Antibody substitutions against an Aliivibrio cyclic diguanosine monophosphate-binding protein

The target is the cyclic diguanosine monophosphate-binding protein from Aliivibrio, possibly a single domain of it: MIERRKFSRVVYQANVALLKGNEQWNGSLMDLSLHGLLVGIDDECTLESNEQLTVDFTLNESDIHITTECSIVKRKNNTLRLCIHHIGIDSISHLKRLIELNVGNSDLLLRQLSELTEPT

The starting antibody Fv, numbered sequentially along each chain: VH: QVQLVQSGAEVKKPGSSVKVSCKASGYSFDLSIINWVRQAPGQGLEYLGIIMLFFDRTNYNEKFKGRVTITADKSTSTAYMELSSLRSEDTAVYYCAREQLNLDRTKLSRDVWGQGTMVTVSS VL: DVVMTQSPLSLPVTLGQPASISCRSSQSLVYDGEKTYLYWFQQRPGQSPRRLIYQGSNRASGVPDRFSGSGSGTDFTLKISRVEAEDVGVYYCMQKFSFPLTFGQGTKLEIK

Predicted starting complex, target first:
């Protein structure tokens, strides 16, 4: 069984901060792409689908922070599927390197670029 | 605000090379995806290749294998397309077209095309 | 290479009447069941091309709502609900499903 993905995703584990207004939750990054994140949360997290938040995490073994503005697409139990709707140039440049190591198909990259150059 | 300005028309002999420039202004050049397309007189559009500056990658139409080179100079925000071993069939208007990675996916953007560069290859 | 075939190649239309342009691809342009990598461009006389439709059916910024794109898989249609004088030009479909990017032959829209 071959699982198909919309975007190249990297399994990447890091602690993340989920920020909304004055509220903060801690989570665990499970995977990431240029378009979205999968984040693990505990039962005490009250975030739900369609909420907007900031997600912040540090790249392992570095001082590099990745900050994204996200919308929650779907919550399943203790996971959040997030869509990135804004990312700064420094953050996306760092994510680029993580994704490039896993993209081996030029046609897949072409299709993913159309998702990143065109409105949602 | 965003513009692509191409170099002027050129007349070339068969067997020579042409290098067309495409200078971008406006948004960050490093997030640009520059496509090169040509149009022979009275003919349709034909894809030459692409440079994806964010990924430092190029891809070329295999029809032009070995004759097309696409490069960029980030310090001048300029992309280049060089076509070698010119033939009369290469007579065309050459276009650059820019797309950009959207850092804010809630905003609409337009594709931007250069004005075109006429390259005439005459024997 | 993905072959893109347009019909008709010439389309004379009376002002105010609808127009329809067909485009077929030699393979499906749908990835993962969700996105269609089919695009429509307009080239007015003496001008550079501009994008009208992206991903099968979405109008690009600044494109009037009389333009609509539809279709799926391998068969696509561009419709203009009421042709205006400014719509004269050549229309191209294009695919961004796989390298190299390929265009249809073009459809020249003319006012009768």
């Amino acid at each position: 069984m071959i699982e198909r993905r919309k975007f190249s995703r990297v399994v990447y584990q890091a602690n993340v901060a989920l920020l909304k207004g004055n509220e903060q939750w801690n989570g665990s990054l499970m995977d990431l792409s240029l378009h979205g994140l999968l984040v693990g949360i505990d039962d005490e997290c009250t975030l739900e689908s369609n909420e907007q938040l900031t997600v912040d995490f540090t790249l392992n073994e570095s001082d590099i922070h990745i900050t994204t503005e996200c919308s929650i697409v779907k919550r399943k139990n203790n996971t959040l599927r997030l869509c990135i709707h804004h990312i700064g140039i420094d953050s996306i440049s760092h994510l680029k390197r993580l994704i490039e190591l896993n993209v081996g198909n030029s046609d897949l990259l072409l299709r993913q670029l159309s998702e990143l150059t065109e409105p949602t | 605000q965003v513009q692509l300005v191409q170099s002027g028309a050129e007349v070339k002999k068969p067997g020579s090379s042409v290098k067309v420039s495409c200078k971008a202004s406006g948004y960050s050049f490093d997030l640009s995806i520059i496509n090169w397309v040509r149009q022979a007189p009275g003919q349709g559009l034909e894809y030459l290749g692409i440079i994806m500056l964010f990924f430092d990658r190029t891809n070329y139409n295999e029809k032009f294998k070995g004759r097309v080179t696409i490069t960029a100079d980030k310090s001048t925000s300029t992309a280049y397309m060089e076509l070698s071993s010119l033939r009369s069939e290469d007579t065309a208007v050459y276009y650059c077209a820019r797309e950009q990675l959207n850092l804010d996916r809630t905003k609409l953007s337009r594709d931007v095309w250069g004005q075109g560069t006429m390259v005439t290859v005459s024997s | 290479d993905v072959v893109m075939t347009q019909s008709p190649l010439s389309l004379p239309v009376t002002l105010g009447q609808p127009a329809s342009i067909s485009c077929r691809s030699s393979q499906s342009l749908v990835y993962d069941g969700e996105k269609t990598y089919l695009y429509w461009f307009q080239q007015r006389p003496g001008q550079s091309p501009r994008r009208l439709i992206y991903q099968g059916s979405n109008r690009a910024s600044g494109v009037p709502d009389r333009f609509s794109g539809s279709g799926s898989g391998t068969d696509f249609t561009l419709k203009i609900s009421r042709v205006e004088a400014e719509d004269v030009g050549v229309y191209y479909c294009m695919q961004k499903f796989s390298f190299p990017l390929t265009f249809g032959q073009g459809t020249k829209l003319e006012i009768k």

All structures here are computer models of the antibody with its target, and all outcomes are predicted from them, not measured.

1. Q: What comes of changing heavy-chain L to A at position 103, in CDR-H3? A: The variant scores below the starting design, which remains the current lead. L103 rests against target I87, I89 and I92, and its backbone hydrogen-bonds to H86 and I87. Alanine yields no reliable model of the complex, plausibly because it is too short to cover this hydrophobic patch.

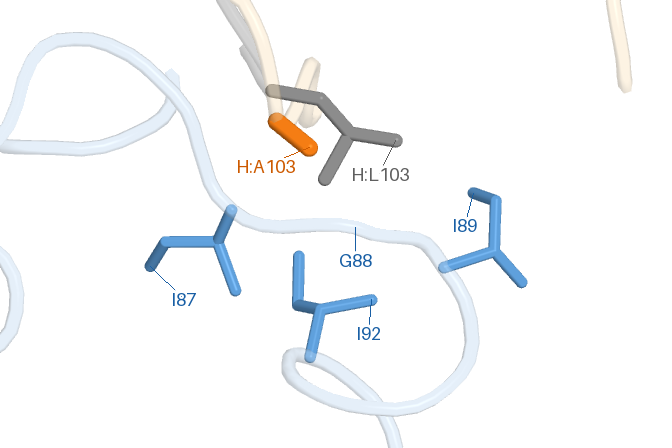
Heavy-chain L to A at position 103, with the old side chain gray, the new one orange, and target I87, G88, I89 and I92 blue. Each close-up shows one of several predicted models, with close polar atoms joined by dashes; the text counts only contacts that most of the models share.

2. Q: How does the design fare with heavy-chain F to D at position 54 (CDR-H2) and light-chain Q to N at position 55 (CDR-L2)? A: It underperforms the current lead in silico. F54 lies against target I92, S93 and K96, while Q55 hydrogen-bonds to target E118. The variant cannot be placed with confidence. Putting a charge near nonpolar surface or shortening the amide side chain could each be responsible.

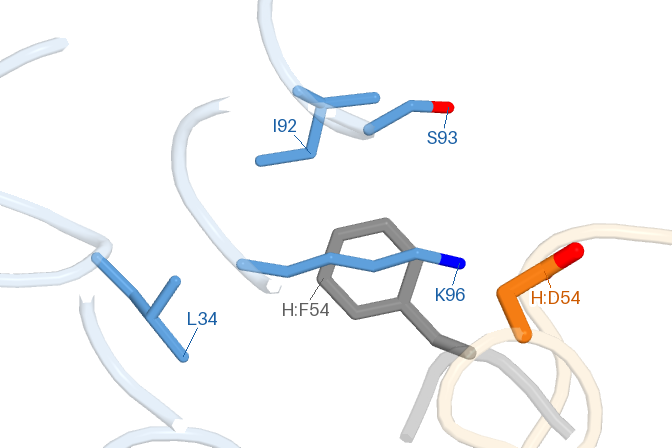
Heavy-chain F to D at position 54, with target L34, I92, S93 and K96.

3. Q: What about light-chain Y to R at position 31 (CDR-L1) with light-chain Y to M at position 54 (framework)? A: The pair is far superior by the score, and both substitutions enter the current lead. Y31 touched target R5, K6, L108 and R111, whereas R31 merely sits near the like-charged R111. M54 keeps the tyrosine's contact with target E118 but not P119. These local changes do not explain the gain. Elsewhere, heavy-chain I50 and M52 now reach target L110 and heavy-chain F54 reaches target L113, so the antibody may settle better on that hydrophobic surface. Neither substitution can be credited alone.

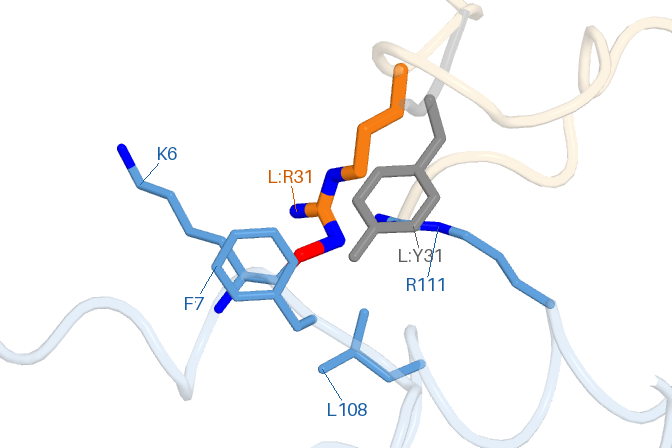
Light-chain Y to R at position 31, with the old binder laid onto the new pose near target K6, F7, L108 and R111.

4. Q: What follows from heavy-chain R to K at position 105 and L to V at position 108, both in CDR-H3? A: The result scores far below the current lead. R105 forms a salt bridge with target E115 and hydrogen-bonds to the backbone of I84, H85, E115 and T120. Lysine retains the bonds to H85 and E115 but loses the rest, suggesting that positive charge alone is insufficient. V108 keeps the contact with target P119 and adds E118, though its share in the outcome is unknown.

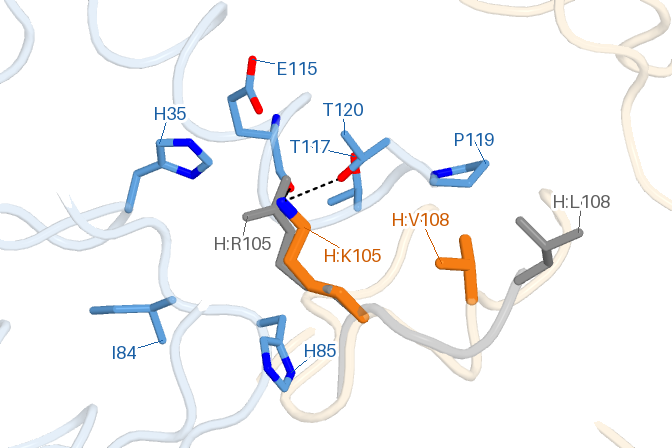
Heavy-chain R to K at position 105 and L to V at position 108, with target residues including I84, H85, E115 and P119.

5. Q: How does heavy-chain R to Y at position 105 compare? A: It is far inferior to the current lead by the score. Tyrosine lies against target H35, C83, I84 and H85 and bonds to the backbone of L34 and H35. These contacts apparently cannot replace arginine's links to target E115, L116 and T120.

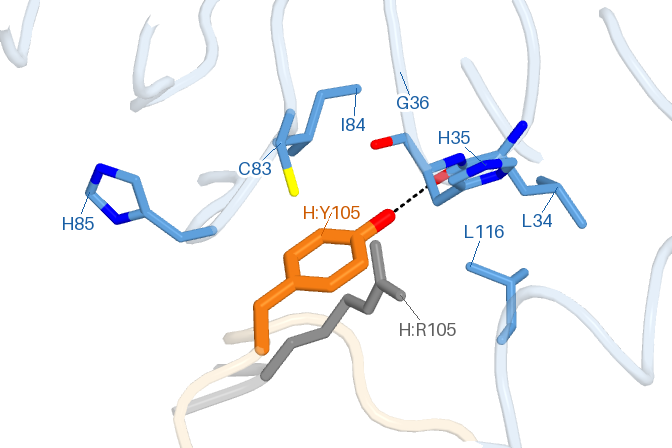
Heavy-chain R to Y at position 105, with target residues including L34, H35, C83, I84 and H85.

6. Q: What happens with heavy-chain I to H at position 33 (CDR-H1) and light-chain F to L at position 99 (CDR-L3)? A: Together they score below the current lead. H33 keeps isoleucine's contact with target L113 and adds L110, while heavy-chain I50 loses its own contact with L110. L99 retains target S106 and L110 but no longer packs against D107. A polar ring beside leucines may fit poorly, but this round does not separate the substitutions.

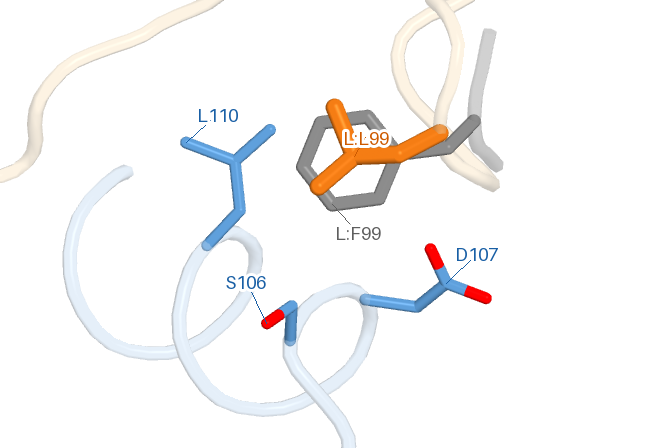
Light-chain F to L at position 99, with target S106, D107 and L110.

7. Q: What is the effect of heavy-chain F to M at position 54, in CDR-H2? A: In silico, methionine underperforms the current lead. Phenylalanine spans target L34, I92, K96 and L113, whereas methionine holds only K96. The broad ring seems to fill this largely hydrophobic site better than a flexible chain does.

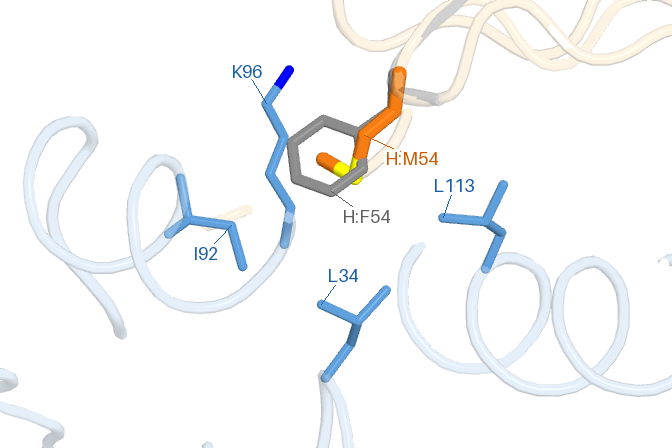
Heavy-chain F to M at position 54, with target L34, I92, K96 and L113.

8. Q: How do heavy-chain R to K at position 57 (CDR-H2) and light-chain Q to Y at position 55 (CDR-L2) fare? A: They score far below the current lead. The local contacts do not show why: K57 still touches target L109, and Y55 stays against target E118 while adding hydrogen bonds to it and the S114 backbone. The cost may lie elsewhere, as heavy-chain F54 and L101 lose target L113 and heavy-chain F55 loses target I99.

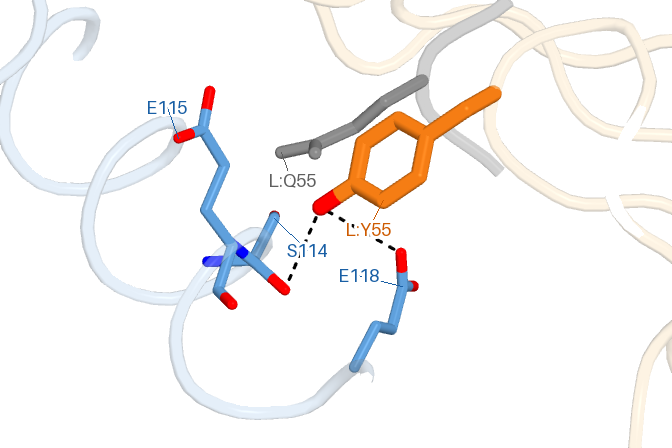
Light-chain Q to Y at position 55, with target S114, E115 and E118.

9. Q: What about heavy-chain R to Y at position 57 (CDR-H2) with heavy-chain Q to E at position 100 (CDR-H3)? A: By the score, this pair is far inferior to the current lead. R57 leans on target L109, and Q100 only grazes target L116 and T117. No dependable pose emerges, so the effects of the new ring and the added negative charge remain unresolved.

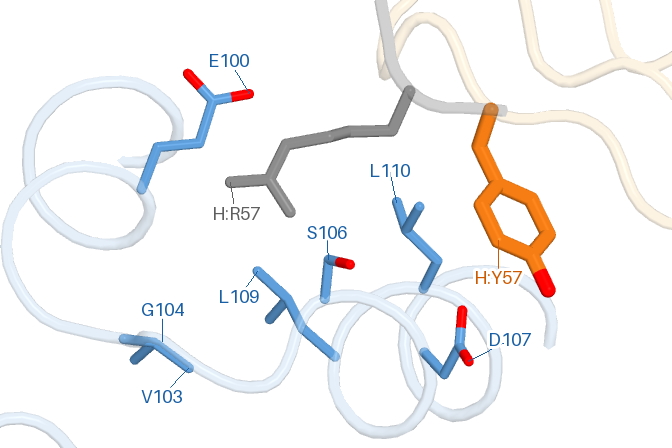
Heavy-chain R to Y at position 57, with target residues including S106, D107, L109 and L110.

10. Q: What does heavy-chain R to W at position 105 do? A: It underperforms the current lead in silico by a wide margin. The modeled placement is uncertain, but a bulky, neutral indole cannot reproduce arginine's salt bridge to target E115 and may not fit beside target H85 and L116.

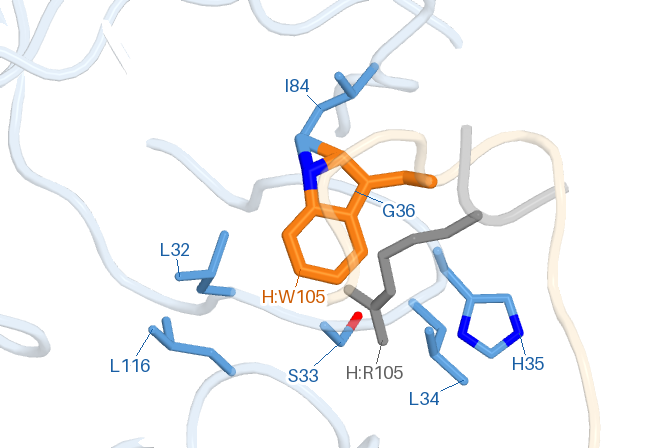
Heavy-chain R to W at position 105, with target residues including L34, H35, I84 and L116.

11. Q: What comes of light-chain Y to M at position 37, in CDR-L1? A: It outperforms the current lead in silico and is carried forward. Y37 lay against target R111, while M37 has no lasting target contact. Light-chain F97 also loses R111, but heavy-chain M52 and N59 gain target S106, and N59 hydrogen-bonds to target D107. The benefit is probably indirect, perhaps from a small shift in how the antibody sits.

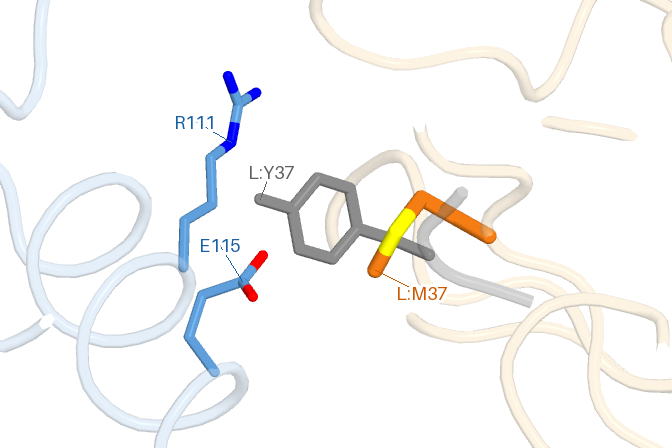
Light-chain Y to M at position 37, with target R111 and E115.

12. Q: How does the design respond to heavy-chain R to I at position 105? A: It scores below the current lead. Isoleucine preserves packing with target H85, L116 and T120 but gives up the E115 salt bridge and the hydrogen bonds to the I84 and E115 backbone. Arginine's guanidinium group therefore appears to supply something that packing alone cannot.

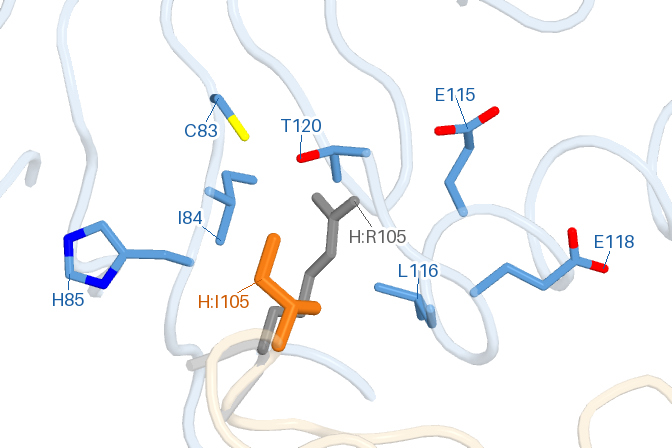
Heavy-chain R to I at position 105, with target residues including I84, H85, E115, L116 and T120.

13. Q: What follows from heavy-chain T to N at position 58 (CDR-H2) and heavy-chain D to S at position 104 (CDR-H3)? A: The variant is inferior to the current lead by the score. Position 58 just brushes target S106 either way, and S104 trades aspartate's packing against target H86 for a hydrogen bond. Neighboring heavy-chain R105 loses target I84 and L116, which may contribute, though neither substitution is tested alone.

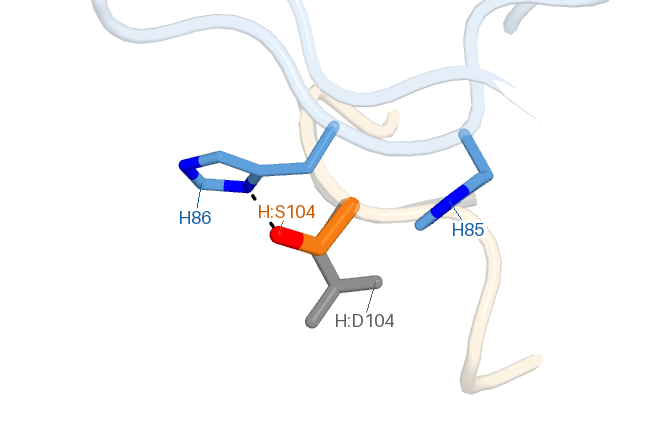
Heavy-chain D to S at position 104, with target H85 and H86.

14. Q: What happens with heavy-chain L to I at position 103 (CDR-H3) and light-chain F to Y at position 99 (CDR-L3)? A: The pair scores far below the current lead. L103 nestles against target I87, I89 and I92, while F99 by now only skims target D107 and L110. The variant gives no trustworthy pose. Isoleucine's branching might disturb the backbone pairing with target I87, but the added hydroxyl could also matter.

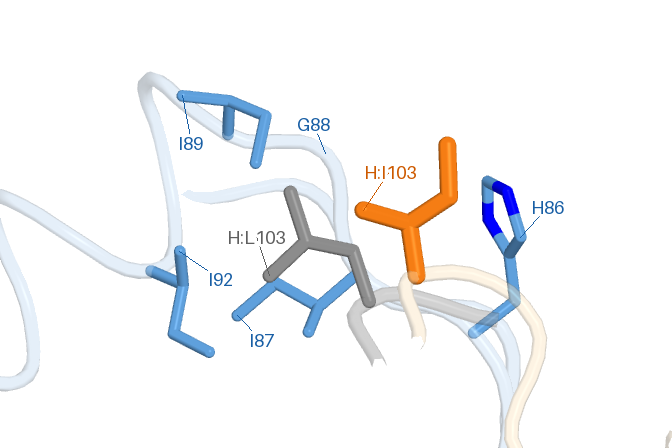
Heavy-chain L to I at position 103, with target H86, I87, G88, I89 and I92.

The best design comes from round 11 and scores far above the start, with a confidently predicted interface. It carries light-chain Y to R at position 31, Y to M at position 37 and Y to M at position 54: VH: QVQLVQSGAEVKKPGSSVKVSCKASGYSFDLSIINWVRQAPGQGLEYLGIIMLFFDRTNYNEKFKGRVTITADKSTSTAYMELSSLRSEDTAVYYCAREQLNLDRTKLSRDVWGQGTMVTVSS VL: DVVMTQSPLSLPVTLGQPASISCRSSQSLVRDGEKTMLYWFQQRPGQSPRRLIMQGSNRASGVPDRFSGSGSGTDFTLKISRVEAEDVGVYYCMQKFSFPLTFGQGTKLEIK

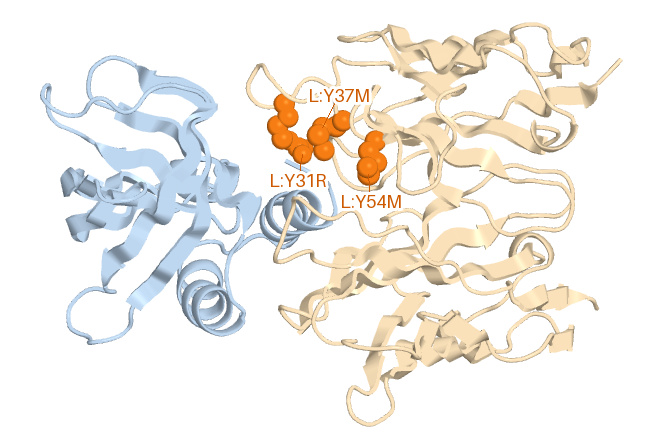
The whole final complex, with the target pale blue, the binder pale orange and the side chains that differ from the start as orange spheres.

The predictions favor a hydrophobic heavy-chain surface. This means phenylalanine at position 54 against target L34, I92, K96 and L113, and leucine at 103 against target I87, I89 and I92. Heavy-chain I33, I50, M52 and F55 together cover target L109, L110 and L113.

On the polar side, they favor arginine at heavy-chain 105, linking the target strand at I84 and H85 to helical E115. In the final model, light-chain K35 also pairs with target E115, and light-chain Y39, Q55 and K96 bond to target E118. Light-chain 37 does better with methionine than tyrosine, and replacing the tyrosines at 31 and 54 is favored as a pair.

The predictions argue against shrinking heavy-chain L103, removing the ring of heavy-chain F54 or replacing heavy-chain R105. They also suggest caution with new hydrogen bonds that come at the expense of hydrophobic packing.